Engineer: The target is an ACT domain-containing protein from Spirosoma: MNVNTNAIDWYQVSYAITGFDRPSFVRDIAEVIPQDDTCQLTQLCFEADGVRASGWLTVRVQQKQGFITIDNRLRAVRGIVSVKADQSQFANS

The starting nanobody is: QVQLQESGGGLVQAGGSLRLSCAASGRTDSIIYMGWYRQAPGKEREFVATIHSLGAIYYADSVKGRFTISRDNAKNTVYLQMNSLKPEDTAVYYCAAVTFEVEGGYPRRYSLALYWGQGTQVTVSS

This is the structural model for those sequences.
């Protein structure tokens, strides 16, 4: 769904994640992200082998406070070892 | 691959109710959320409601208290019950699904894809 974003600053964060794999590990990660008019999970790329998982996901939020909520949700997923955020702001010309 | 088919649209008077359905087919076990979006003439497509596979539900402020989203997991179908309809709710309503794509090799690889239905017209007359 394309929402008109030209009048609204969106903030983008990529989270690099490692953890201990399990049947629903990567799915649980994807499912902690809200999907509404203030927050979107836009990309996800993970590899997992039944023991270890690593990858990244990208979210866009309308407000920086959303990053705190997402960070807290990700760190609460069982099996997480590391979560590293790299924040970018969509202040496009 | 997922296919989405909406139904239940139509013409209704203000104050009335409609129930939209969206049936998903194909690799439906890959869906992580489904939802409804709408597009009124001359406007951008806007969020209405979503339901995640674990049951979390979100609504746009403009529909809270009037619209209810639900899911029948056995039928892979999501419903939007629309009550107390207003002329401002007139739009084409689109079902959307975000899927969790898995390649079954070693290691397994995961990504996302977004799918849309064809849309169903809802018209609310005064």
């Amino acid at each position: 769904m394309n929402v008109n974003t030209n009048a609204i600053d969106w903030y983008q964060v990529s989270y690099a994640i490692t953890g201990f794999d399990r049947p629903s590990f990567v799915r649980d990660i994807a499912e902690v992200i809200p999907q509404d008019d203030t927050c979107q999970l836009t990309q996800l790329c993970f590899e997992a082998d039944g023991v270890r998982a690593s990858g990244w996901l990208t979210v866009r939020v309308q407000q920086k406070q959303g990053f705190i909520t997402i960070d807290n949700r990700l760190r609460a997923v069982r099996g997480i070892v590391s979560v590293k955020a790299d924040q970018s702001q969509f202040a496009n010309s | 691959q997922v296919q989405l088919q909406e139904s239940g649209g139509g013409l209704v008077q203000a104050g009335g109710s409609l129930r939209l359905s969206c049936a998903a087919s194909g690799r439906t076990d890959s869906i992580i959320y489904m939802g409804w979006y709408r597009q009124a003439p001359g406007k951008e497509r806007e969020f209405v409601a979503t339901i995640h596979s674990l049951g979390a539900i979100y609504y746009a402020d403009s529909v809270k208290g009037r619209f209810t989203i639900s899911r029948d997991n056995a039928k892979n179908t999501v419903y939007l019950q629309m009550n107390s309809l207003k002329p401002e709710d007139t739009a084409v309503y689109y079902c959307a699904a975000v899927t969790f794509e898995v390649e079954g090799g070693y290691p397994r690889r995961y990504s996302l894809a977004l799918y849309w239905g064809q849309g169903t017209q809802v018209t609310v007359s005064s």

Where do they meet?

Analyst: The binder's CDR3 loop lies along a target strand, from Leu41 to Ala48, and reaches Val26 and Arg27 on a helix. CDR1, CDR2 and the framework meet the target loop from Pro34 to Asp37. Numbering is sequential along each chain, not an antibody scheme. All structures, and all verdicts on binding, are computed rather than measured.

Engineer: If we make S30F, Y33F and Y110N in the binder, do we lose affinity?

Analyst: Yes, predicted affinity falls sharply. Originally, Ser30 has no steady contact, Tyr33 rests on target Gln35, and Tyr110 lies against target Val26 and Phe46, pairing backbones with the latter. The mutant cannot be placed reliably, so contacts cannot tell us which replacement is responsible. The start remains our baseline.

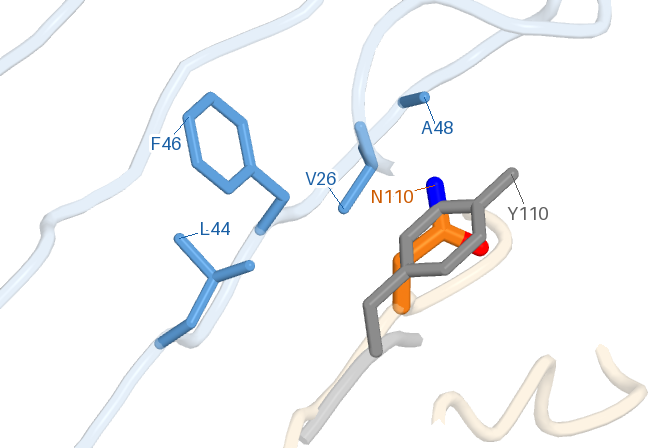
Y110N near target Val26, Leu44 and Phe46, with the old side chain gray, the new one orange and target residues blue. Only one of the repeated predictions is pictured each time, with dashes for its possible hydrogen bonds; a bond that most other predictions lack is treated as absent in the text.

Engineer: Can you tell me whether L112I improves or worsens binding?

Analyst: It greatly improves predicted binding. In CDR3, Leu112 contacts target Leu41, Gln43 and Leu44; isoleucine keeps these and adds Thr42. Branching nearer the backbone may fit this strand better. Elsewhere, binder Ile32 reaches target Arg27, and a hydrogen bond from His52 to the target loop's backbone replaces one from Thr50. This mutant becomes the baseline.

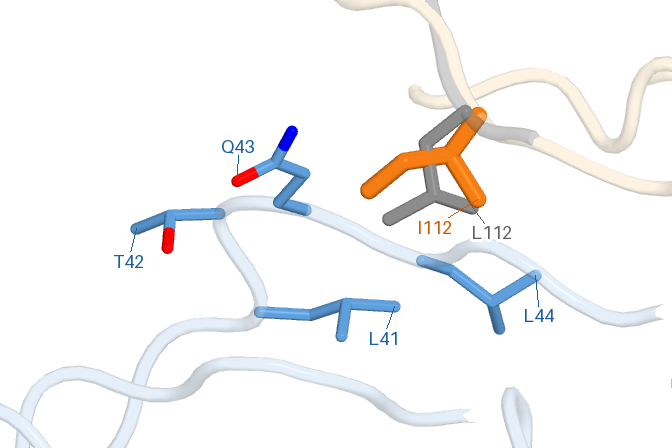
L112I beside target Leu41, Thr42, Gln43 and Leu44.

Engineer: With I32L and Y58R, would you call the result a stronger or weaker binder?

Analyst: Weaker, by prediction. In CDR1, Leu32 keeps target Glu31 but loses Arg27. In CDR2, Tyr58 touches target Pro34 and Asp36 and hydrogen-bonds to Arg73. Arginine gains a salt bridge to Asp36, but gives up Pro34 and brings positive charge close to Arg73, which may offset that gain. Neither replacement is kept.

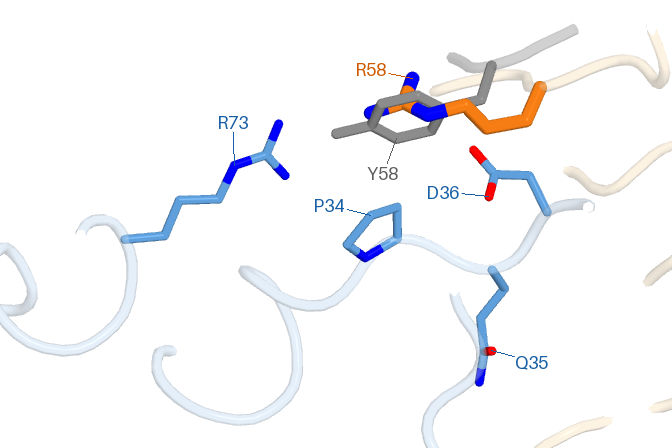
Y58R with target Pro34, Asp36 and Arg73.

Engineer: Is binding impaired by T50D?

Analyst: Yes, the prediction is severely impaired binding. Thr50 in CDR2 only grazes target Pro34 and Gln35. Aspartate presses against Gln35, and binder His52 loses its hydrogen bond to the Pro34 backbone. A plausible cost is shielding a charge from water without a positive partner. Threonine stays.

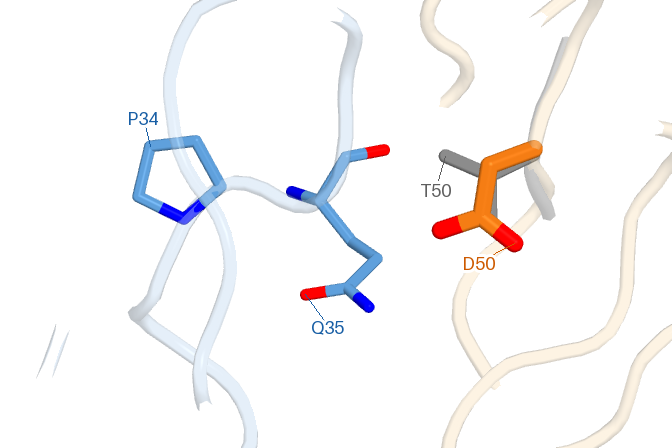
T50D beside target Pro34 and Gln35.

Engineer: Choose one label for I112V: beneficial, detrimental, or neutral.

Analyst: Neutral, as computed. Valine retains target Leu41, Gln43 and Leu44 but loses Thr42. That suggests isoleucine's advantage over leucine owes more to the branched shape it shares with valine than to reaching Thr42. The baseline keeps Ile112.

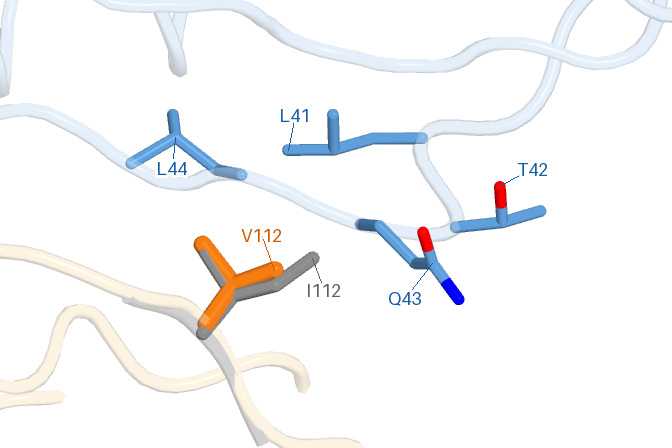
I112V against target Leu41 through Leu44.

Engineer: If we make V98L, F100L and G104Y, all in CDR3, do we lose affinity?

Analyst: No, we are predicted to gain it. Position 98 shifts its light touch from target Gln35 to Leu41. Leu100 keeps phenylalanine's contacts with target Val26 and Arg27 and adds Leu44, perhaps fitting that largely hydrophobic patch better. Position 104 has no steady contact either way. Contacts also shift in CDR1 and CDR2, and no single replacement can take the credit. All three enter the baseline.

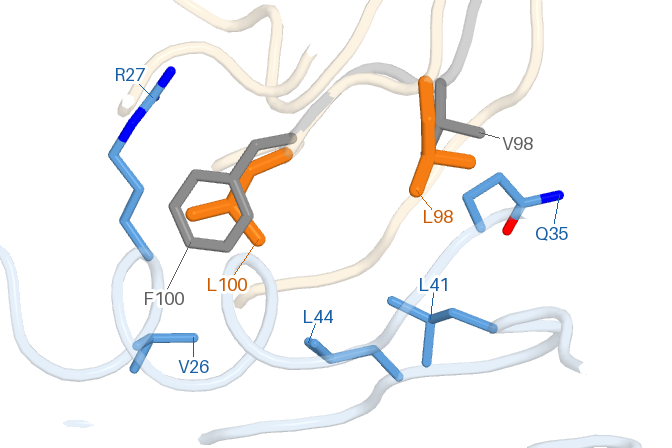
F100L and V98L with target Val26, Arg27, Gln35, Leu41 and Leu44.

Engineer: Do R108G and R109K together improve or worsen binding?

Analyst: Neither; the prediction looks neutral. In CDR3, glycine loses Arg108's salt bridge to target Asp21 and its packing against Ala48, but preserves the backbone hydrogen bond to Ala48. Lys109 touches target Glu47 without arginine's salt bridge. Both bridges therefore seem dispensable here. The baseline is unchanged.

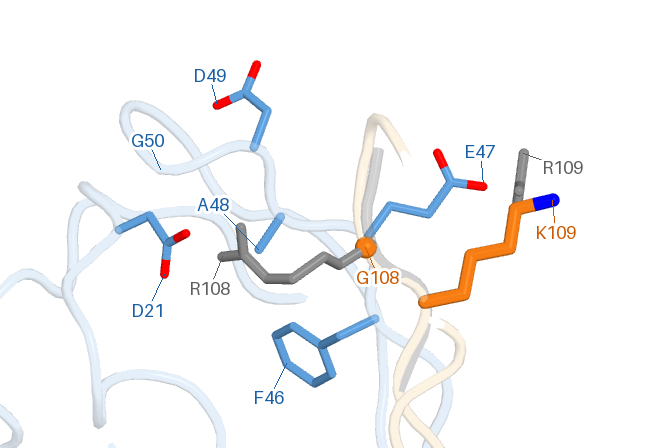
R108G and R109K near target Asp21, Glu47 and Ala48.

Engineer: Would I31V, Y33I and Y110G give a stronger or weaker binder?

Analyst: A weaker one is expected. Val31 preserves a hydrogen bond from its backbone to target Arg27. Binder Ile33 still touches target Gln35 but cannot supply tyrosine's hydrogen bond. Gly110 keeps the backbone pairing while losing the ring that covers target Val26 and Phe46. Either loss could matter, and we keep the baseline.

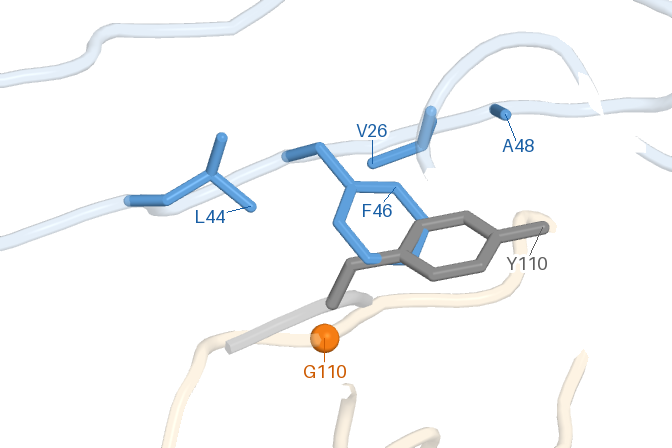
Y110G with target Val26, Leu44, Phe46 and Ala48.

Engineer: Is binding impaired by D29S, L98E and R108L?

Analyst: Yes, heavily, according to the prediction. In the baseline, Asp29's backbone bonds to target Arg27, Leu98 brushes target Leu41, and Arg108 engages target Asp21 and Ala48. No dependable arrangement emerges for the mutant. A charge beside hydrophobic Leu41 could be costly, but that is conjecture. None is carried forward.

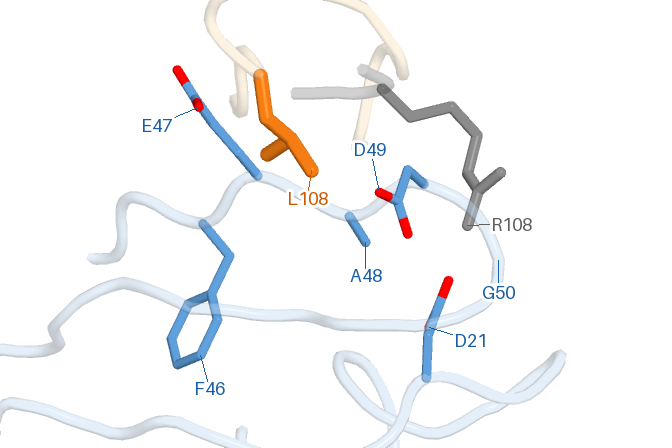
R108L, with the mutant overlaid on the baseline's pose, near target Asp21 and Ala48.

Engineer: Which label fits I31E with I32W: beneficial, detrimental, or neutral?

Analyst: Detrimental to modelled binding. The backbones of binder positions 29 and 31 both lose their hydrogen bonds to target Arg27, and the new glutamate finds no steady partner. Trp32 touches target Ala30 and Glu31, as isoleucine does. The pair may unsettle how CDR1 sits on the helix, and the baseline stands.

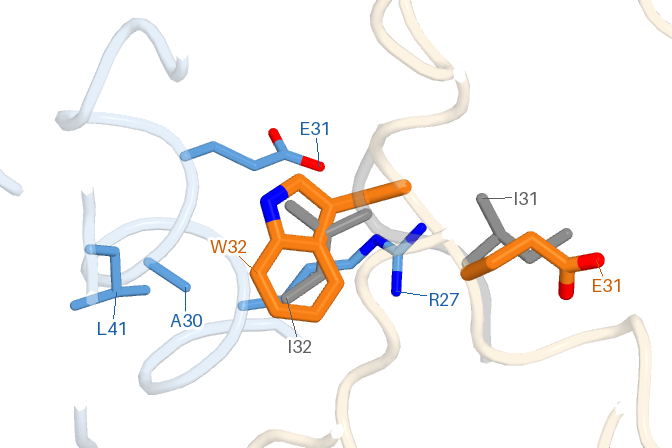
I32W and I31E near target Arg27, Ala30 and Glu31.

Engineer: If we make S53K, R109L and Y110R, do we lose affinity?

Analyst: Yes, computed affinity falls. Ser53 in CDR2 hydrogen-bonds to target Arg27 and Glu31, whereas lysine merely skims Glu31. Leu109 gives up the salt bridge to target Glu47. Arg110 retains target Val26 and the backbone pairing, but no longer packs against Phe46. Losing the small polar group or the aromatic ring could explain the drop. We keep none of them.

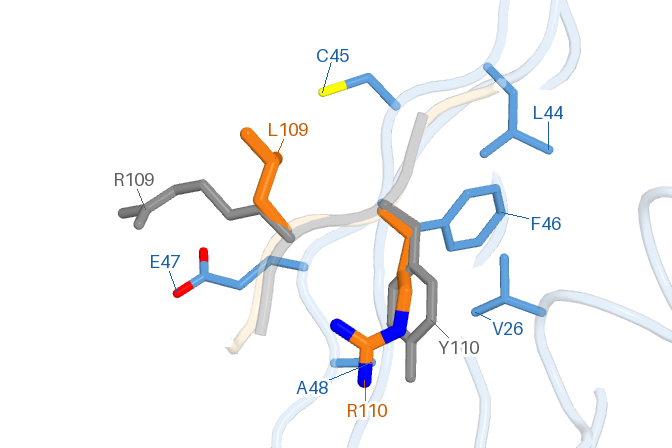
Y110R and R109L with target Val26, Cys45, Phe46 and Glu47.

Engineer: Can you tell me whether I32N with Y110W improves or worsens binding?

Analyst: It worsens predicted binding. Asn32 trades packing against target Ala30 and Glu31 for a hydrogen bond to Glu31, and CDR1's backbone bonds to target Arg27 disappear. Trp110 has the same partners as tyrosine. The visible losses are mainly in CDR1, though the larger ring may contribute. The baseline holds.

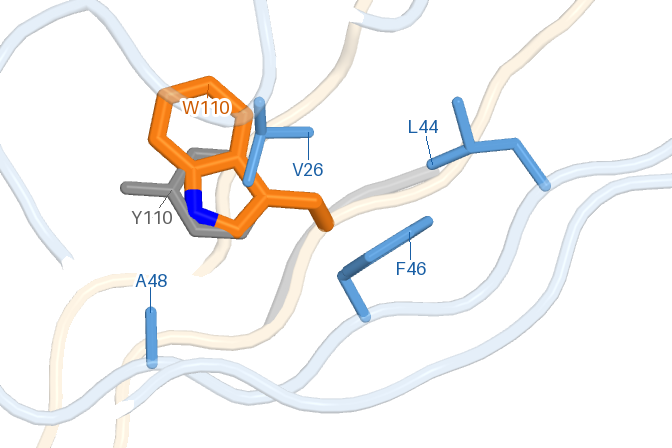
Y110W beside target Val26 and Phe46.

Engineer: With S53N, L100Y and R108L, is the binder stronger or weaker?

Analyst: Much weaker, in the model. Asn53 loses serine's hydrogen bonds to target Arg27 and Glu31. Tyr100 gains a bond to the Arg27 backbone but loses target Leu44. Leu108 retains only its backbone bond to target Ala48. Since the Gly108 mutant tolerates a similar loss, positions 53 and 100 are plausible suspects, though neither is isolated. All three are left behind.

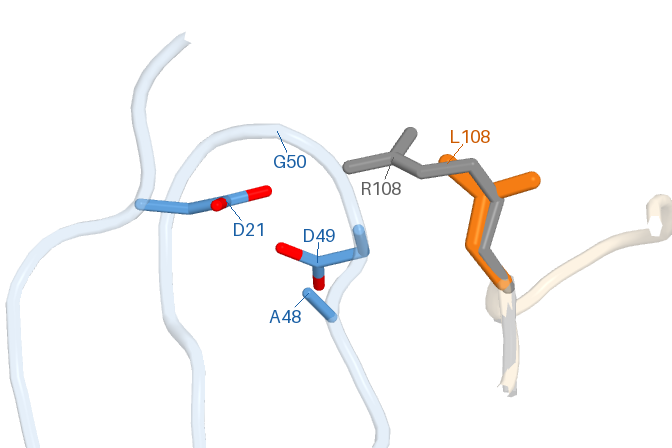
R108L near target Asp21, Ala48, Asp49 and Gly50.

Engineer: Is binding impaired by I31L, Y58L and Y106R?

Analyst: Yes, it is predicted to suffer. Leu31 maintains the backbone bond to target Arg27. Leu58 keeps target Asp36 but loses Pro34 and Arg73, while Arg106 in CDR3 loses tyrosine's contact with target Asp49 despite their opposite charges. The flat rings may suit these loops better. The baseline stays.

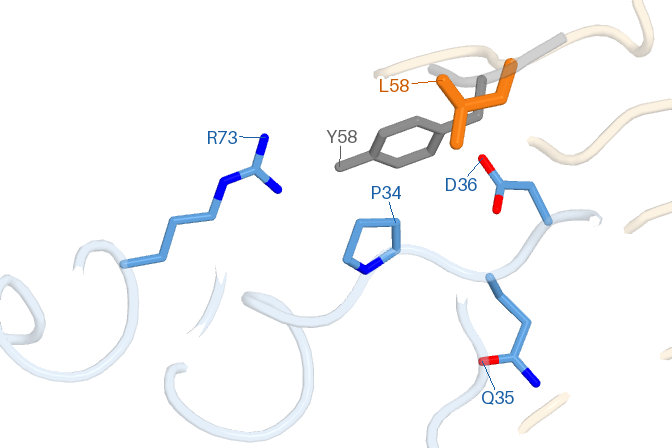
Y58L with target Pro34, Asp36 and Arg73.

Engineer: Choose one label for Y33N with R109N: beneficial, detrimental, or neutral.

Analyst: Beneficial, by prediction. Asn33 touches target Gln35 without tyrosine's hydrogen bond, and Asn109 only brushes target Phe46 and Glu47, with no salt bridge. Those losses do not explain a gain. Nearby, however, binder His52 regains target Pro34 and Leu98 meets Gln35, while binder Phe47 and Thr50 release Gln35, so the target loop may settle more favorably. Both replacements join the baseline.

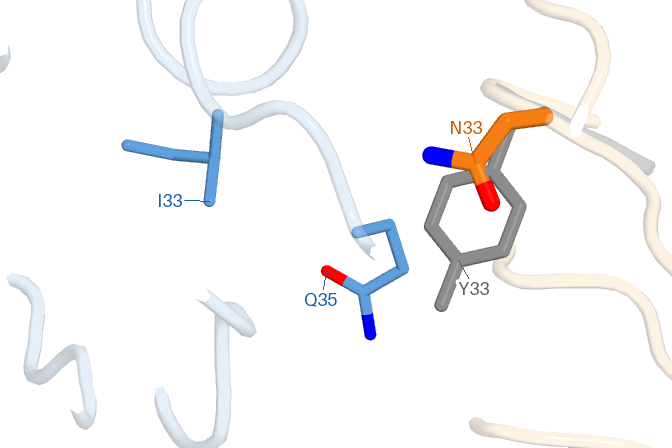
Y33N beside target Ile33 and Gln35.

Engineer: If we make N109F, do we lose affinity?

Analyst: No, predicted affinity is kept. Phenylalanine rests against target Glu47, which asparagine hardly reaches, but the added contact brings no evident benefit. Asn109 stays.

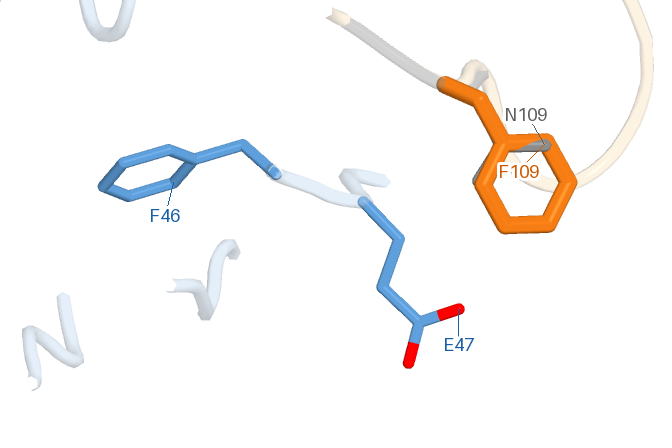
N109F beside target Phe46 and Glu47.

Engineer: Do Y106D, Y110Q and S111R improve or worsen binding?

Analyst: They worsen computed binding drastically. In the baseline, Tyr106 contacts target Asp49, Tyr110 covers target Val26 and Phe46, and Ser111 grazes target Leu44. The mutant's placement is too uncertain to assign contacts. Repulsion from Asp49 and lost aromatic packing are both possible causes. None is adopted.

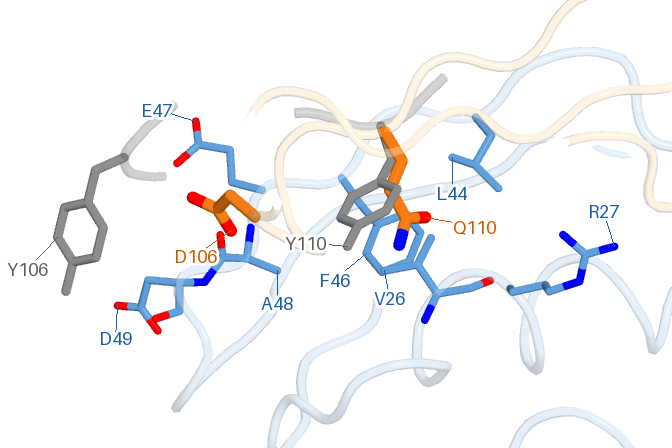
Y110Q and Y106D, with the mutant overlaid on the baseline's pose, near target Val26, Phe46 and Asp49.

Engineer: If L54N and N109R were made, would you call the binder stronger or weaker?

Analyst: Neither; it is predicted to be comparable. In CDR2, Asn54 touches target Glu31 just as leucine does. Arg109 restores the salt bridge to target Glu47, again suggesting that this bridge adds little. The baseline is retained.

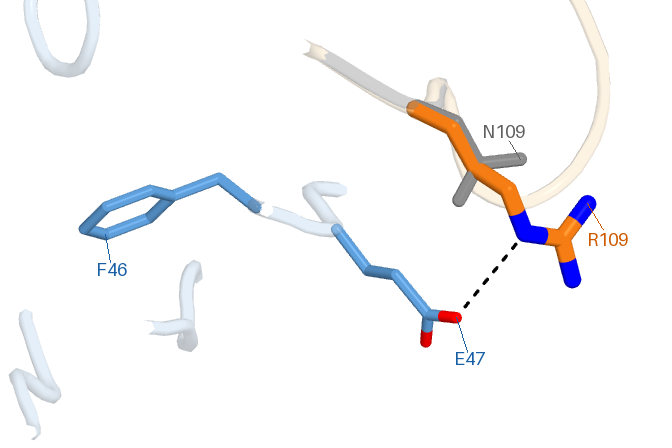
N109R beside target Phe46 and Glu47.

Engineer: Which design ranks best overall?

Analyst: The one carrying Y33N, V98L, F100L, G104Y, R109N and L112I. It is predicted to bind far better than the start, with a confidently modelled interface. Its sequence is: QVQLQESGGGLVQAGGSLRLSCAASGRTDSIINMGWYRQAPGKEREFVATIHSLGAIYYADSVKGRFTISRDNAKNTVYLQMNSLKPEDTAVYYCAALTLEVEYGYPRNYSIALYWGQGTQVTVSS

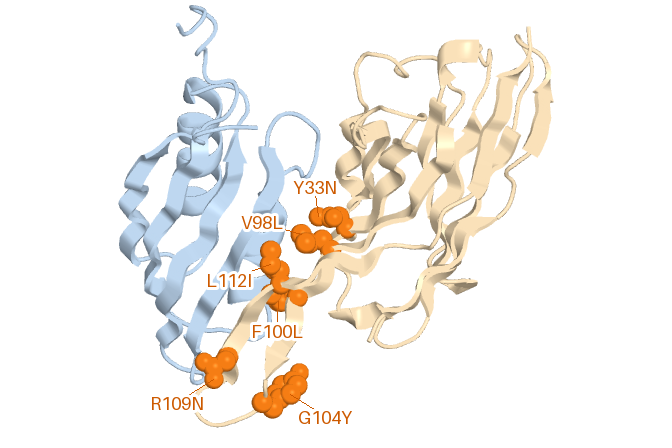
The whole final complex, with the target pale blue, the binder pale orange and side chains that differ from the start as orange spheres.

Engineer: What does this target want from a binder?

Analyst: The predictions favor a CDR3 that pairs its backbone with target Phe46 and Ala48 and covers the adjoining hydrophobic surface. The clearest preference is isoleucine or valine at binder position 112. Leu98 and Leu100 are favored as part of a group. Tyrosine looks safest at 110: every mutant replacing it fares worse, although each carries other replacements too.

At the target's helix and loop, they favor binder Ile32 for packing, a small hydrogen-bonding Ser53 and an aromatic Tyr58, with the CDR1 backbone held against target Arg27. Asn33 is favored alongside Asn109. These preferences also come from combined replacements.

Binder position 109 accepts varied side chains, and salt bridges to target Asp21 and Glu47 appear optional. The predictions argue firmly against aspartate at binder position 50 and, more tentatively, against new charges at 31, 53, 58, 98, 106, 110 and 111.